The target is the bacterial nucleoid protein Hbs.

Target sequence: MNKTELIDHIAQQADISKAAAGRALDAVIGGVKGTLKKGGSVTLVGFGTFAVGKRTARTGRNPRTGAAIKIKAAKVPKFRPGKALKDALN

Starting minibinder sequence: SNEMAIAMEVARKHLSGEAAREFVDLARRFLEAEEAGDDLRSGRLFDEGLKRFPDAFDEFDDRLMQ

Co-folded model of the target and the binder:
């Protein structure tokens, strides 16, 4: 299922136009991204939590030359499924 | 539990002393909230764990997913 197919599903299930479903889905995506960018988290009860993890800086090796290289810290988006979502798969 | 055994192993790998004890307590509270289906509490503890113990909690979460 791609984004267009998910929009069609939302439109059918919520009895709204595809255009309205598209705007609603974009608002959800934007809300999650914006919240994570600010260092917050988003919990959807019955579904799961979107949060920000962090990879700390470390030293690695250039595989071509063997020389030490700095691997910089990075923020990583993370999703933790809630119980209802996990139970739905089993 | 297997999940608490993972938490203690991850704590020994990444942390020591009081930080390790605090991590294990956070992991225990997180797992209790998950078992209870309390998504608001487990969500807050997940976010707290990733902020306070970025390396340890990230590995802990990855191992829970396995």
């Amino acid at each position: 299922m791609n984004k267009t197919e998910l929009i069609d599903h939302i439109a059918q299930q919520a009895d709204i136009s595809k255009a309205a479903a598209g705007r609603a889905l974009d608002a959800v995506i934007g809300g999650v991204k914006g919240t994570l960018k600010k260092g917050g988290s988003v919990t959807l009860v019955g579904f799961g939590t979107f949060a920000v993890g962090k990879r700390t800086a470390r030293t690695g090796r250039n595989p071509r030359t063997g020389a030490a290289i700095k691997i910089k810290a990075a923020k990583v988006p993370k999703f933790r499924p809630g119980k209802a979502l996990k139970d739905a798969l089993n | 539990s297997n999940e608490m055994a993972i938490a203690m192993e991850v704590a020994r790998k990444h942390l020591s002393g009081e930080a390790a004890r605090e991590f294990v307590d956070l992991a225990r509270r997180f797992l209790e909230a998950e078992e209870a289906g309390d998504d608001l509490r487990s969500g807050r503890l997940f976010d707290e764990g990733l902020k306070r113990f970025p390396d340890a909690f990230d590995e802990f979460d990855d191992r829970l997913m396995q």

All structures and binding effects described here came from computational predictions of the complex, and none was measured.

## Round 1: position 47

D47V, in the binder's third helix, was computed to be favorable. Asp47 had rested against Ser41 of the target, whereas valine only grazed Ser41, Thr49 and Ala51. These strand residues are small and uncharged, so the gain may have come from removing a carboxylate that had no positive partner there.

Elsewhere, the binder's Asp39 and Asp55 gained hydrogen bonds to the target backbone at Lys83 and Thr56, respectively, and its Asp62 formed a salt bridge with Arg55. The binder's Leu40 lost contact with the target's Thr43. The Val47 design became the baseline.

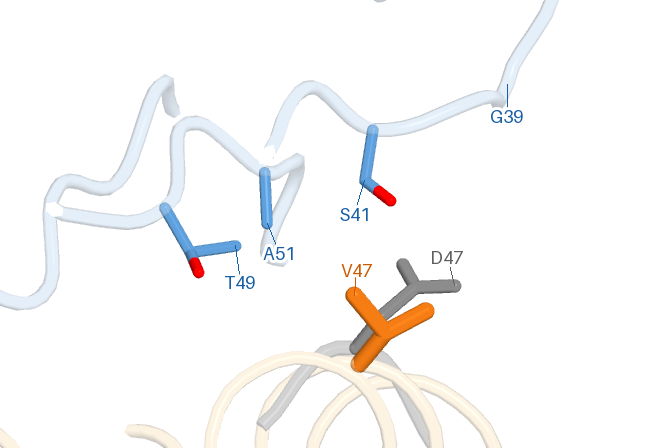
D47V beside target residues Gly39, Ser41, Thr49 and Ala51, with the old side chain in gray, the new one in orange and the target's residues in blue. Here and below, any dashes link polar atoms that lie close in one sampled model; a bond that most other predictions lack is treated as absent in the text.

## Round 2: positions 50, 58 and 65

L50K+D58N+M65D was computed to be strongly unfavorable, and the variant could not be placed reliably on the target. In the baseline, the binder's Leu50 lay against the target's Gly53 and Lys78, Asp58 formed salt bridges with Arg55 and Lys78, and Met65 touched Pro81.

The substitutions put a positive charge near Lys78, neutralized one of its acidic partners and replaced a nonpolar contact with a carboxylate. Any of these could have done the damage. The baseline was kept.

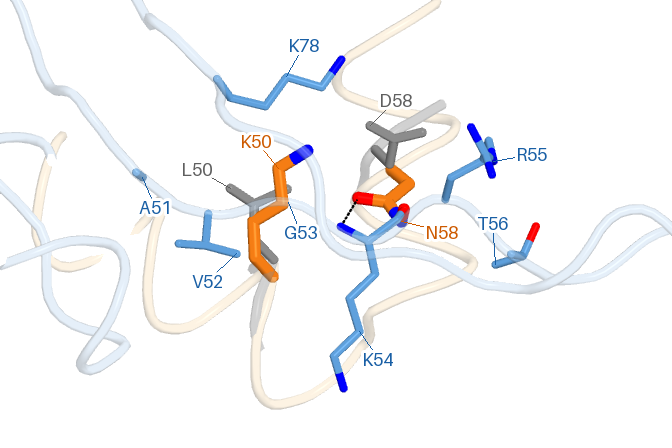
L50K and D58N, with the target's Ala51 through Thr56 and Lys78.

## Round 3: positions 50, 58 and 61

The combination L50S+D58S+D61V was computed to be highly unfavorable, with no dependable binding arrangement. All the original side chains had met the target's Lys78: Leu50 through nonpolar contact, and Asp58 and Asp61 through salt bridges. Asp58 had also paired with the target's Arg55, and Asp61 with Arg80.

Serine offers little of leucine's greasy surface, and neither serine nor valine can replace an aspartate's charge. The variant probably removed too much of the support around Lys78, although the share of each substitution was unknown. None was carried forward.

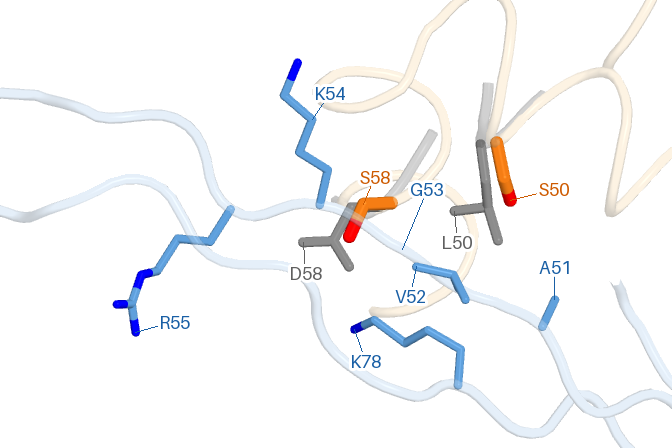
L50S and D58S near target residues Ala51 through Arg55 and Lys78.

## Round 4: positions 34, 39 and 64

E34D+D39W+L64Y was computed to be very unfavorable, leaving the binder's position uncertain. Glu34, in the second helix, had formed salt bridges with the target's Arg80 and Lys86. Asp39, in the third, had touched Val45 and hydrogen bonded to the target backbone at Gly46 and Lys83. Leu64, in the fourth, had leaned on Arg80.

Aspartate at 34 kept the charge but shortened its reach, while tryptophan at 39 put a large ring where a small hydrogen bond acceptor had fitted. Tyrosine added bulk beside Arg80. The three effects could not be separated, and the baseline stood.

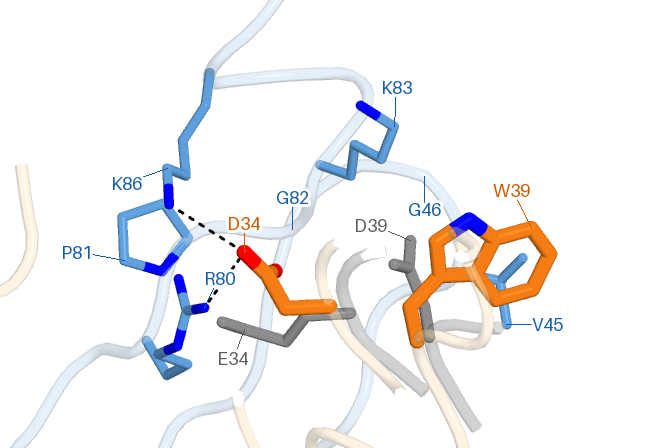
D39W and E34D, shown with the target's Val45, Gly46, Arg80 through Lys83, and Lys86.

## Round 5: positions 30, 46 and 47

Together, F30W+F46W+V47Y were computed to be strongly unfavorable, and no trustworthy complex emerged. The binder's Phe30 had rested against the target's Arg80, while Phe46 had covered a patch formed by Thr49, Ala51, Lys78 and Arg80. Val47 had made only light contact beside it.

Every substitution enlarged a side chain, two of them at adjacent positions facing the target's strands. Crowding was a reasonable explanation, though it could not be traced to a particular ring. The variant was dropped.

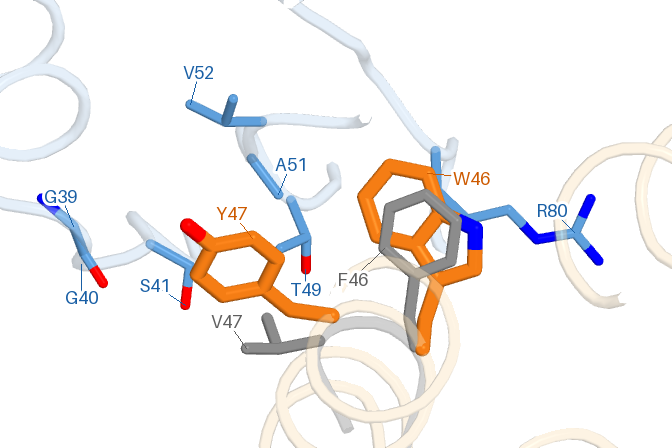
F46W and V47Y, with target residues including Ser41, Thr49, Ala51 and Arg80.

## Round 6: positions 9, 36 and 46

E9S+A36S+F46Y was computed to be favorable. Tyr46 retained the phenylalanine's contacts with the target's Thr49, Ala51, Lys78 and Arg80, keeping a flat ring on that patch while adding a hydroxyl. Position 9, in the first helix, made no consistent contact with the target before or after. Ser36, in the second helix, brushed the target's Lys83, which the alanine had not reliably reached.

The binder's Asp39 also lost its hydrogen bond to the Lys83 backbone. These contacts did not explain the gain, and no single substitution could be credited. All three entered the baseline.

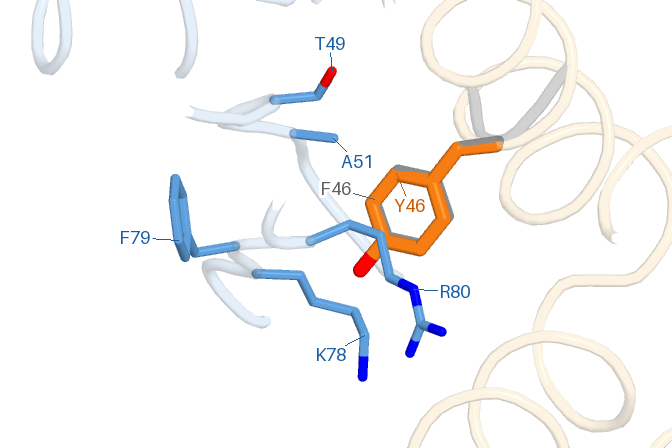
F46Y among the target's Thr49, Ala51, Lys78, Phe79 and Arg80.

## Round 7: positions 30, 50 and 58

Although chemically conservative, F30Y+L50M+D58E was computed to be highly unfavorable and yielded no credible docking arrangement. Before the change, the binder's Phe30 had contacted the target's Arg80, Leu50 had lain against Gly53 and Lys78, and Asp58 had paired with Arg55 and Lys78.

The variant kept an aromatic ring, a hydrophobic chain and a negative charge at these positions. Its poor result suggested that exact shape or length mattered at one or more of them. The baseline did not change.

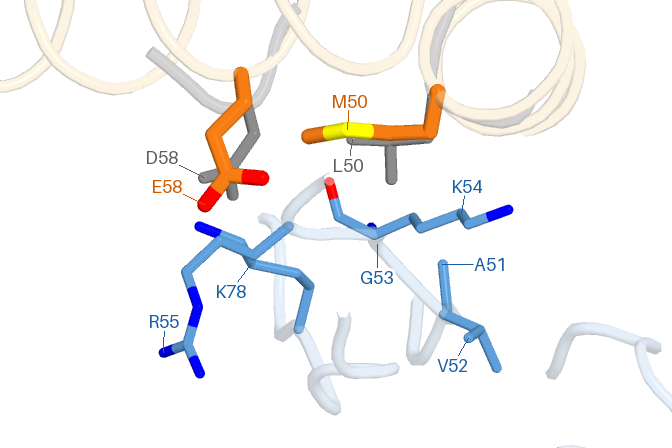
L50M and D58E beside the target's Ala51 through Arg55 and Lys78.

## Round 8: positions 16, 60 and 64

The set S16G+F60M+L64E was computed to be favorable. Leu64 had simply rested against the target's Arg80, whereas Glu64 formed a salt bridge with it. The neighboring binder residue, Met65, also picked up contact with the target's Pro81. Neither position 16, in a loop, nor position 60, in the fourth helix, engaged the target consistently with either side chain.

Pairing a carboxylate with arginine was the most direct explanation, but effects of the other substitutions on the binder's own fold could not be excluded. This variant became the baseline.

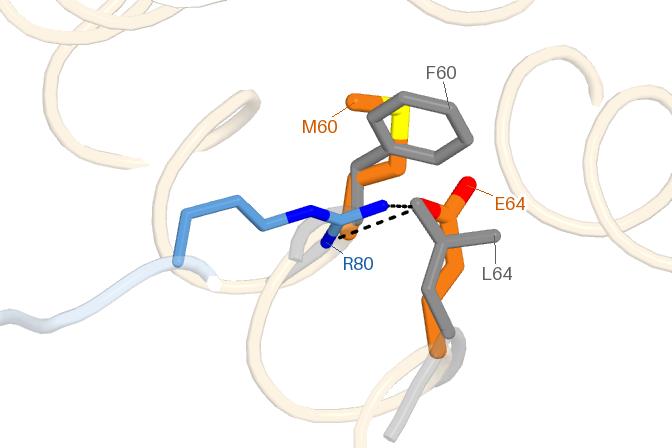
L64E and F60M, shown with Arg80 of the target.

## Round 9: position 46

On its own, Y46H was computed to be strongly unfavorable. Tyrosine had spanned the target's Thr49, Ala51, Lys78 and Arg80, but histidine held on to Arg80 alone. The binder's Leu40 regained contact with the target's Thr43, which evidently did not compensate.

Histidine's ring is smaller and more polar, and it apparently could not cover the methyl groups and aliphatic stems that make up this patch. Tyr46 was retained.

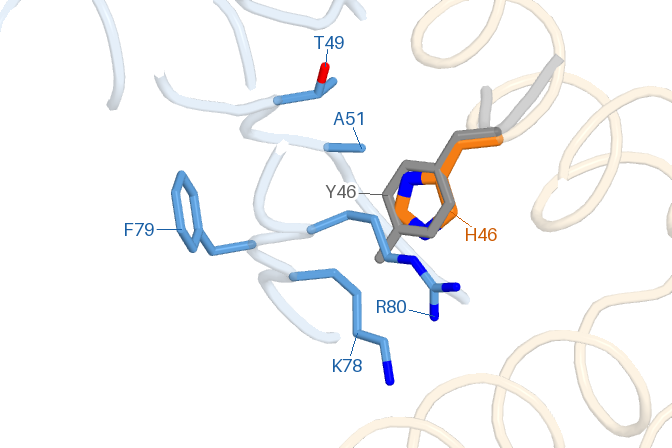
Y46H with target residues Thr49, Ala51, Lys78, Phe79 and Arg80.

## Round 10: position 46

Y46N was computed to be very unfavorable. Asparagine made only glancing contact with the target's Ala51 and Arg80, and no longer reached Thr49 or Lys78.

Like histidine, it could form hydrogen bonds but offered much less nonpolar surface than tyrosine. The two single substitutions together suggested that broad coverage by a six-membered ring mattered more here than a polar group. The baseline kept its tyrosine.

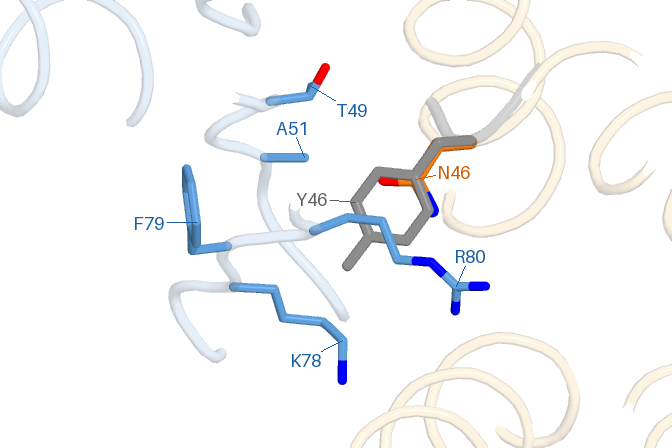
Y46N facing the target's Thr49, Ala51 and Lys78 through Arg80.

## Round 11: positions 30, 39 and 40

F30Y+D39E+L40E was computed to be strongly unfavorable, even though new contacts appeared. Tyr30 hydrogen bonded to the target's Arg80, where phenylalanine had only packed. Glu39 kept the aspartate's contacts with the target's Val45 and Gly46 backbone, reached Gly82, and added backbone hydrogen bonds at Lys83 and Ala84. Glu40 lay against Val45, as the leucine had.

However, this placed a charge against a hydrophobic side chain, and the binder's Tyr46 lost contact with the target's Thr49. Those costs may have outweighed the added hydrogen bonds, although the contacts did not settle the cause. The baseline was retained.

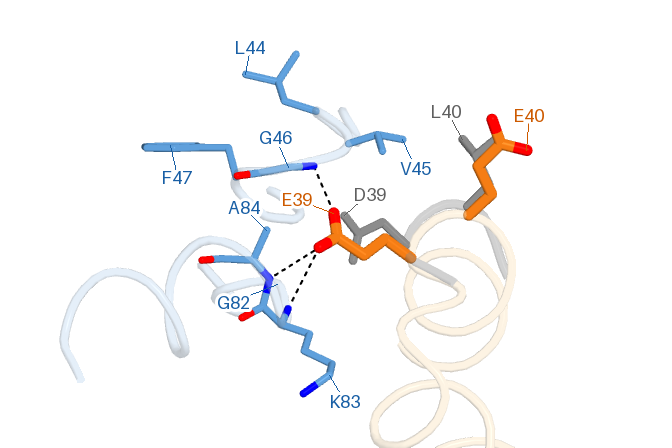
D39E and L40E near the target's Leu44 through Phe47 and Gly82 through Ala84.

## Round 12: positions 30, 46 and 64

F30Y+Y46L+E64L was computed to be highly unfavorable, and the prediction did not settle on a reliable complex. All three baseline residues had contacted the target's Arg80, Phe30 and Tyr46 with their rings and Glu64 through a salt bridge.

Leucine at 64 had been tolerated in earlier baselines, which pointed toward the loss of the ring at 46 or the added hydroxyl at 30. Neither was tested alone here, and nothing was carried forward.

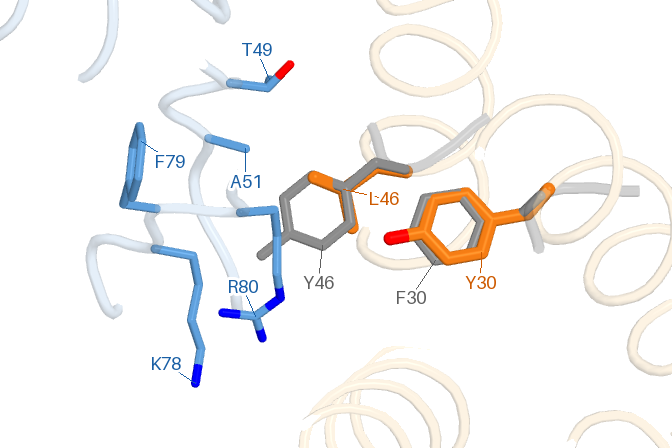
Y46L and F30Y, with the target's Thr49, Ala51 and Lys78 through Arg80.

## Round 13: positions 39, 43 and 61

The substitutions D39L+G43F+D61Y were computed to be very unfavorable, with the binding mode left unresolved. The binder's Gly43, in the third helix, had lightly touched the target's Thr43 and Thr49, so there may have been little room for a phenyl ring.

Leucine at 39 also lacked a side-chain acceptor for the hydrogen bond to the target's Gly46 backbone, and tyrosine at 61 could not reproduce the salt bridges with Lys78 and Arg80. Crowding and lost polar contacts were both plausible causes. The baseline stayed in place.

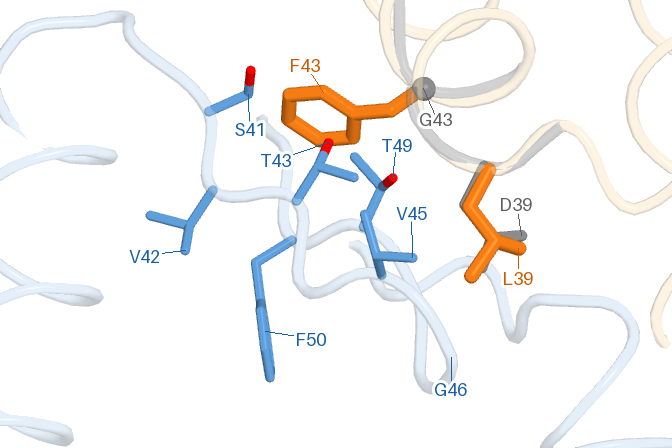
D39L and G43F, with the variant laid onto the earlier design's pose, near target residues including Thr43, Val45, Gly46 and Thr49.

## Round 14: position 64

The charge reversal E64K was computed to be unfavorable. Lysine still lay against the target's Arg80, but the salt bridge was gone and its positive charge sat close to both Arg80 and Lys86. The binder's Met65 also lost contact with the target's Pro81.

This single substitution supported the inference that an acid suited position 64 because of the basic residues opposite. Glu64 was kept.

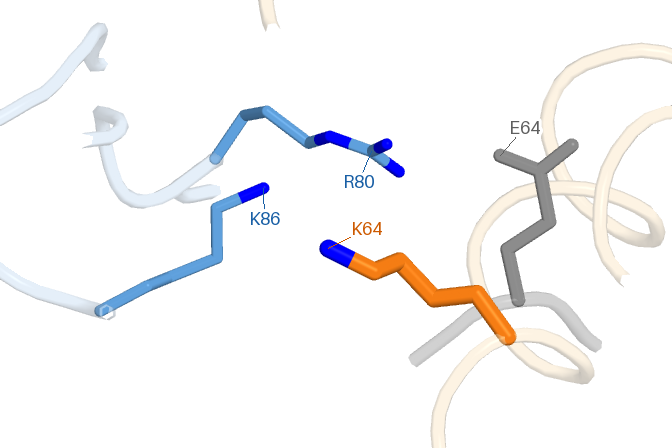
E64K beside Arg80 and Lys86 of the target.

## Round 15: position 35

E35K, in the second helix, was computed to be essentially neutral. Glutamate and lysine alike only skimmed the target's Lys83.

The same reversal had been costly at position 64, where it broke a salt bridge. Position 35 had none to lose, and was probably peripheral enough for either charge to face the solvent. The baseline kept Glu35.

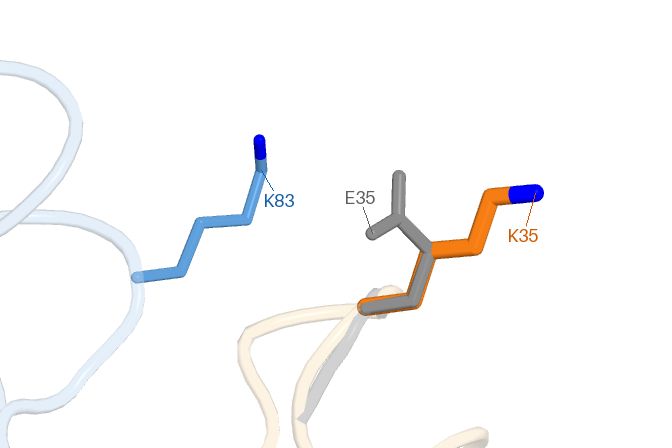
E35K next to the target's Lys83.

## Round 16: position 39

D39P was computed to be strongly unfavorable. Proline preserved the contact with the target's Val45 but lost the hydrogen bond to the backbone of its Gly46.

That bond probably helped anchor the third helix against the target loop, and proline's rigid backbone may have added a cost of its own. The bond alone did not guarantee a good result, since the Glu39 variant had kept it alongside other substitutions and still fared badly. Asp39 remained.

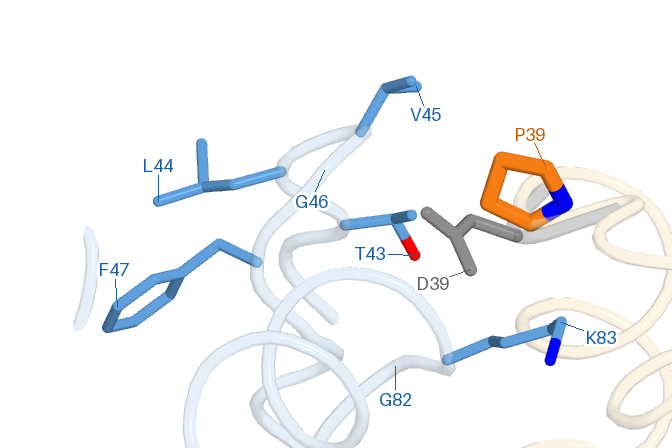
D39P with the target's Thr43 through Phe47, Gly82 and Lys83.

## Round 17: positions 46, 54 and 55

Y46L+P54G+D55N was computed to be highly unfavorable and gave no convincing placement of the binder. In the baseline's fourth helix, Pro54 had rested against the target's Lys54, and Asp55 had hydrogen bonded to both the side chain and backbone of Thr56.

Glycine removed the proline's contact surface and rigidity, asparagine removed a charge, and leucine took away the ring at 46. That last change fitted the earlier losses at this position, but was not isolated. The baseline was unchanged.

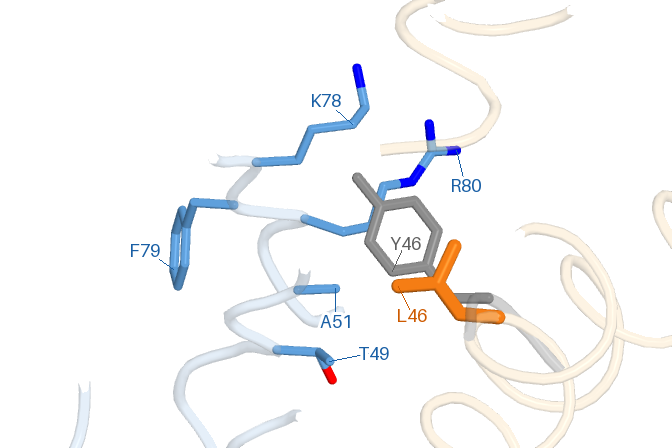
Y46L, with the variant laid onto the earlier design's pose, beside the target's Thr49, Ala51 and Lys78 through Arg80.

## The resulting design

The best design was the baseline from round 8, carrying E9S+S16G+A36S+F46Y+D47V+F60M+L64E. It was computed to be far more favorable than the starting design, and its interface was predicted with confidence.

Final sequence: SNEMAIAMSVARKHLGGEAAREFVDLARRFLEAEESGDDLRSGRLYVEGLKRFPDAFDEMDDREMQ

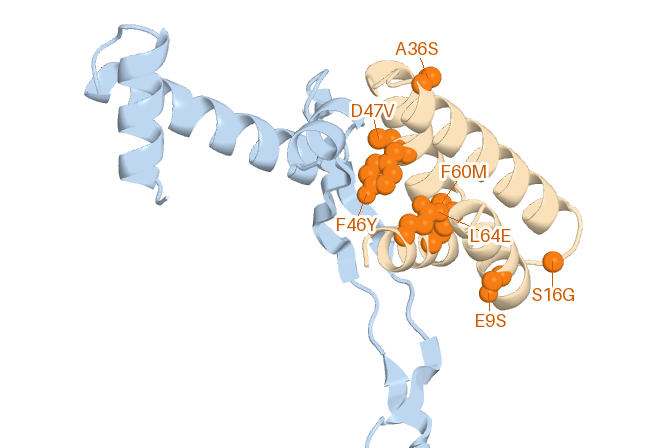
The whole final complex, with the target in pale blue, the binder in pale orange and side chains that differ from the start as orange spheres.

## What the predictions favor

The predictions favored a binder with tyrosine or phenylalanine at position 46, covering the target's Thr49, Ala51, Lys78 and Arg80, and with valine rather than aspartate next door at 47. Around that ring, they favored acids facing the target's basic residues: Asp58 and Asp62 toward Arg55 and Lys78, Asp61 toward Lys78 and Arg80, and Glu34 and Glu64 toward Arg80. The binder's Asp39 and Asp55 supplied hydrogen bonds to the target's Gly46 and Thr56.

Nonpolar support came from the binder's Phe30, Leu40, Leu50, Pro54 and Met65. The evidence was firmest at positions 39, 46, 47 and 64, which were tested singly, as was the tolerant position 35. The other residues were changed only in groups or not at all.

The predictions disfavored smaller polar residues at 46, proline at 39 and a positive charge at 64. With less certainty about the individual cause, they also disfavored bulky residues at 39, 43 and 47, a charge at 40, replacements for Phe30 or Leu50, and removing or resizing the acids around the target's Lys78.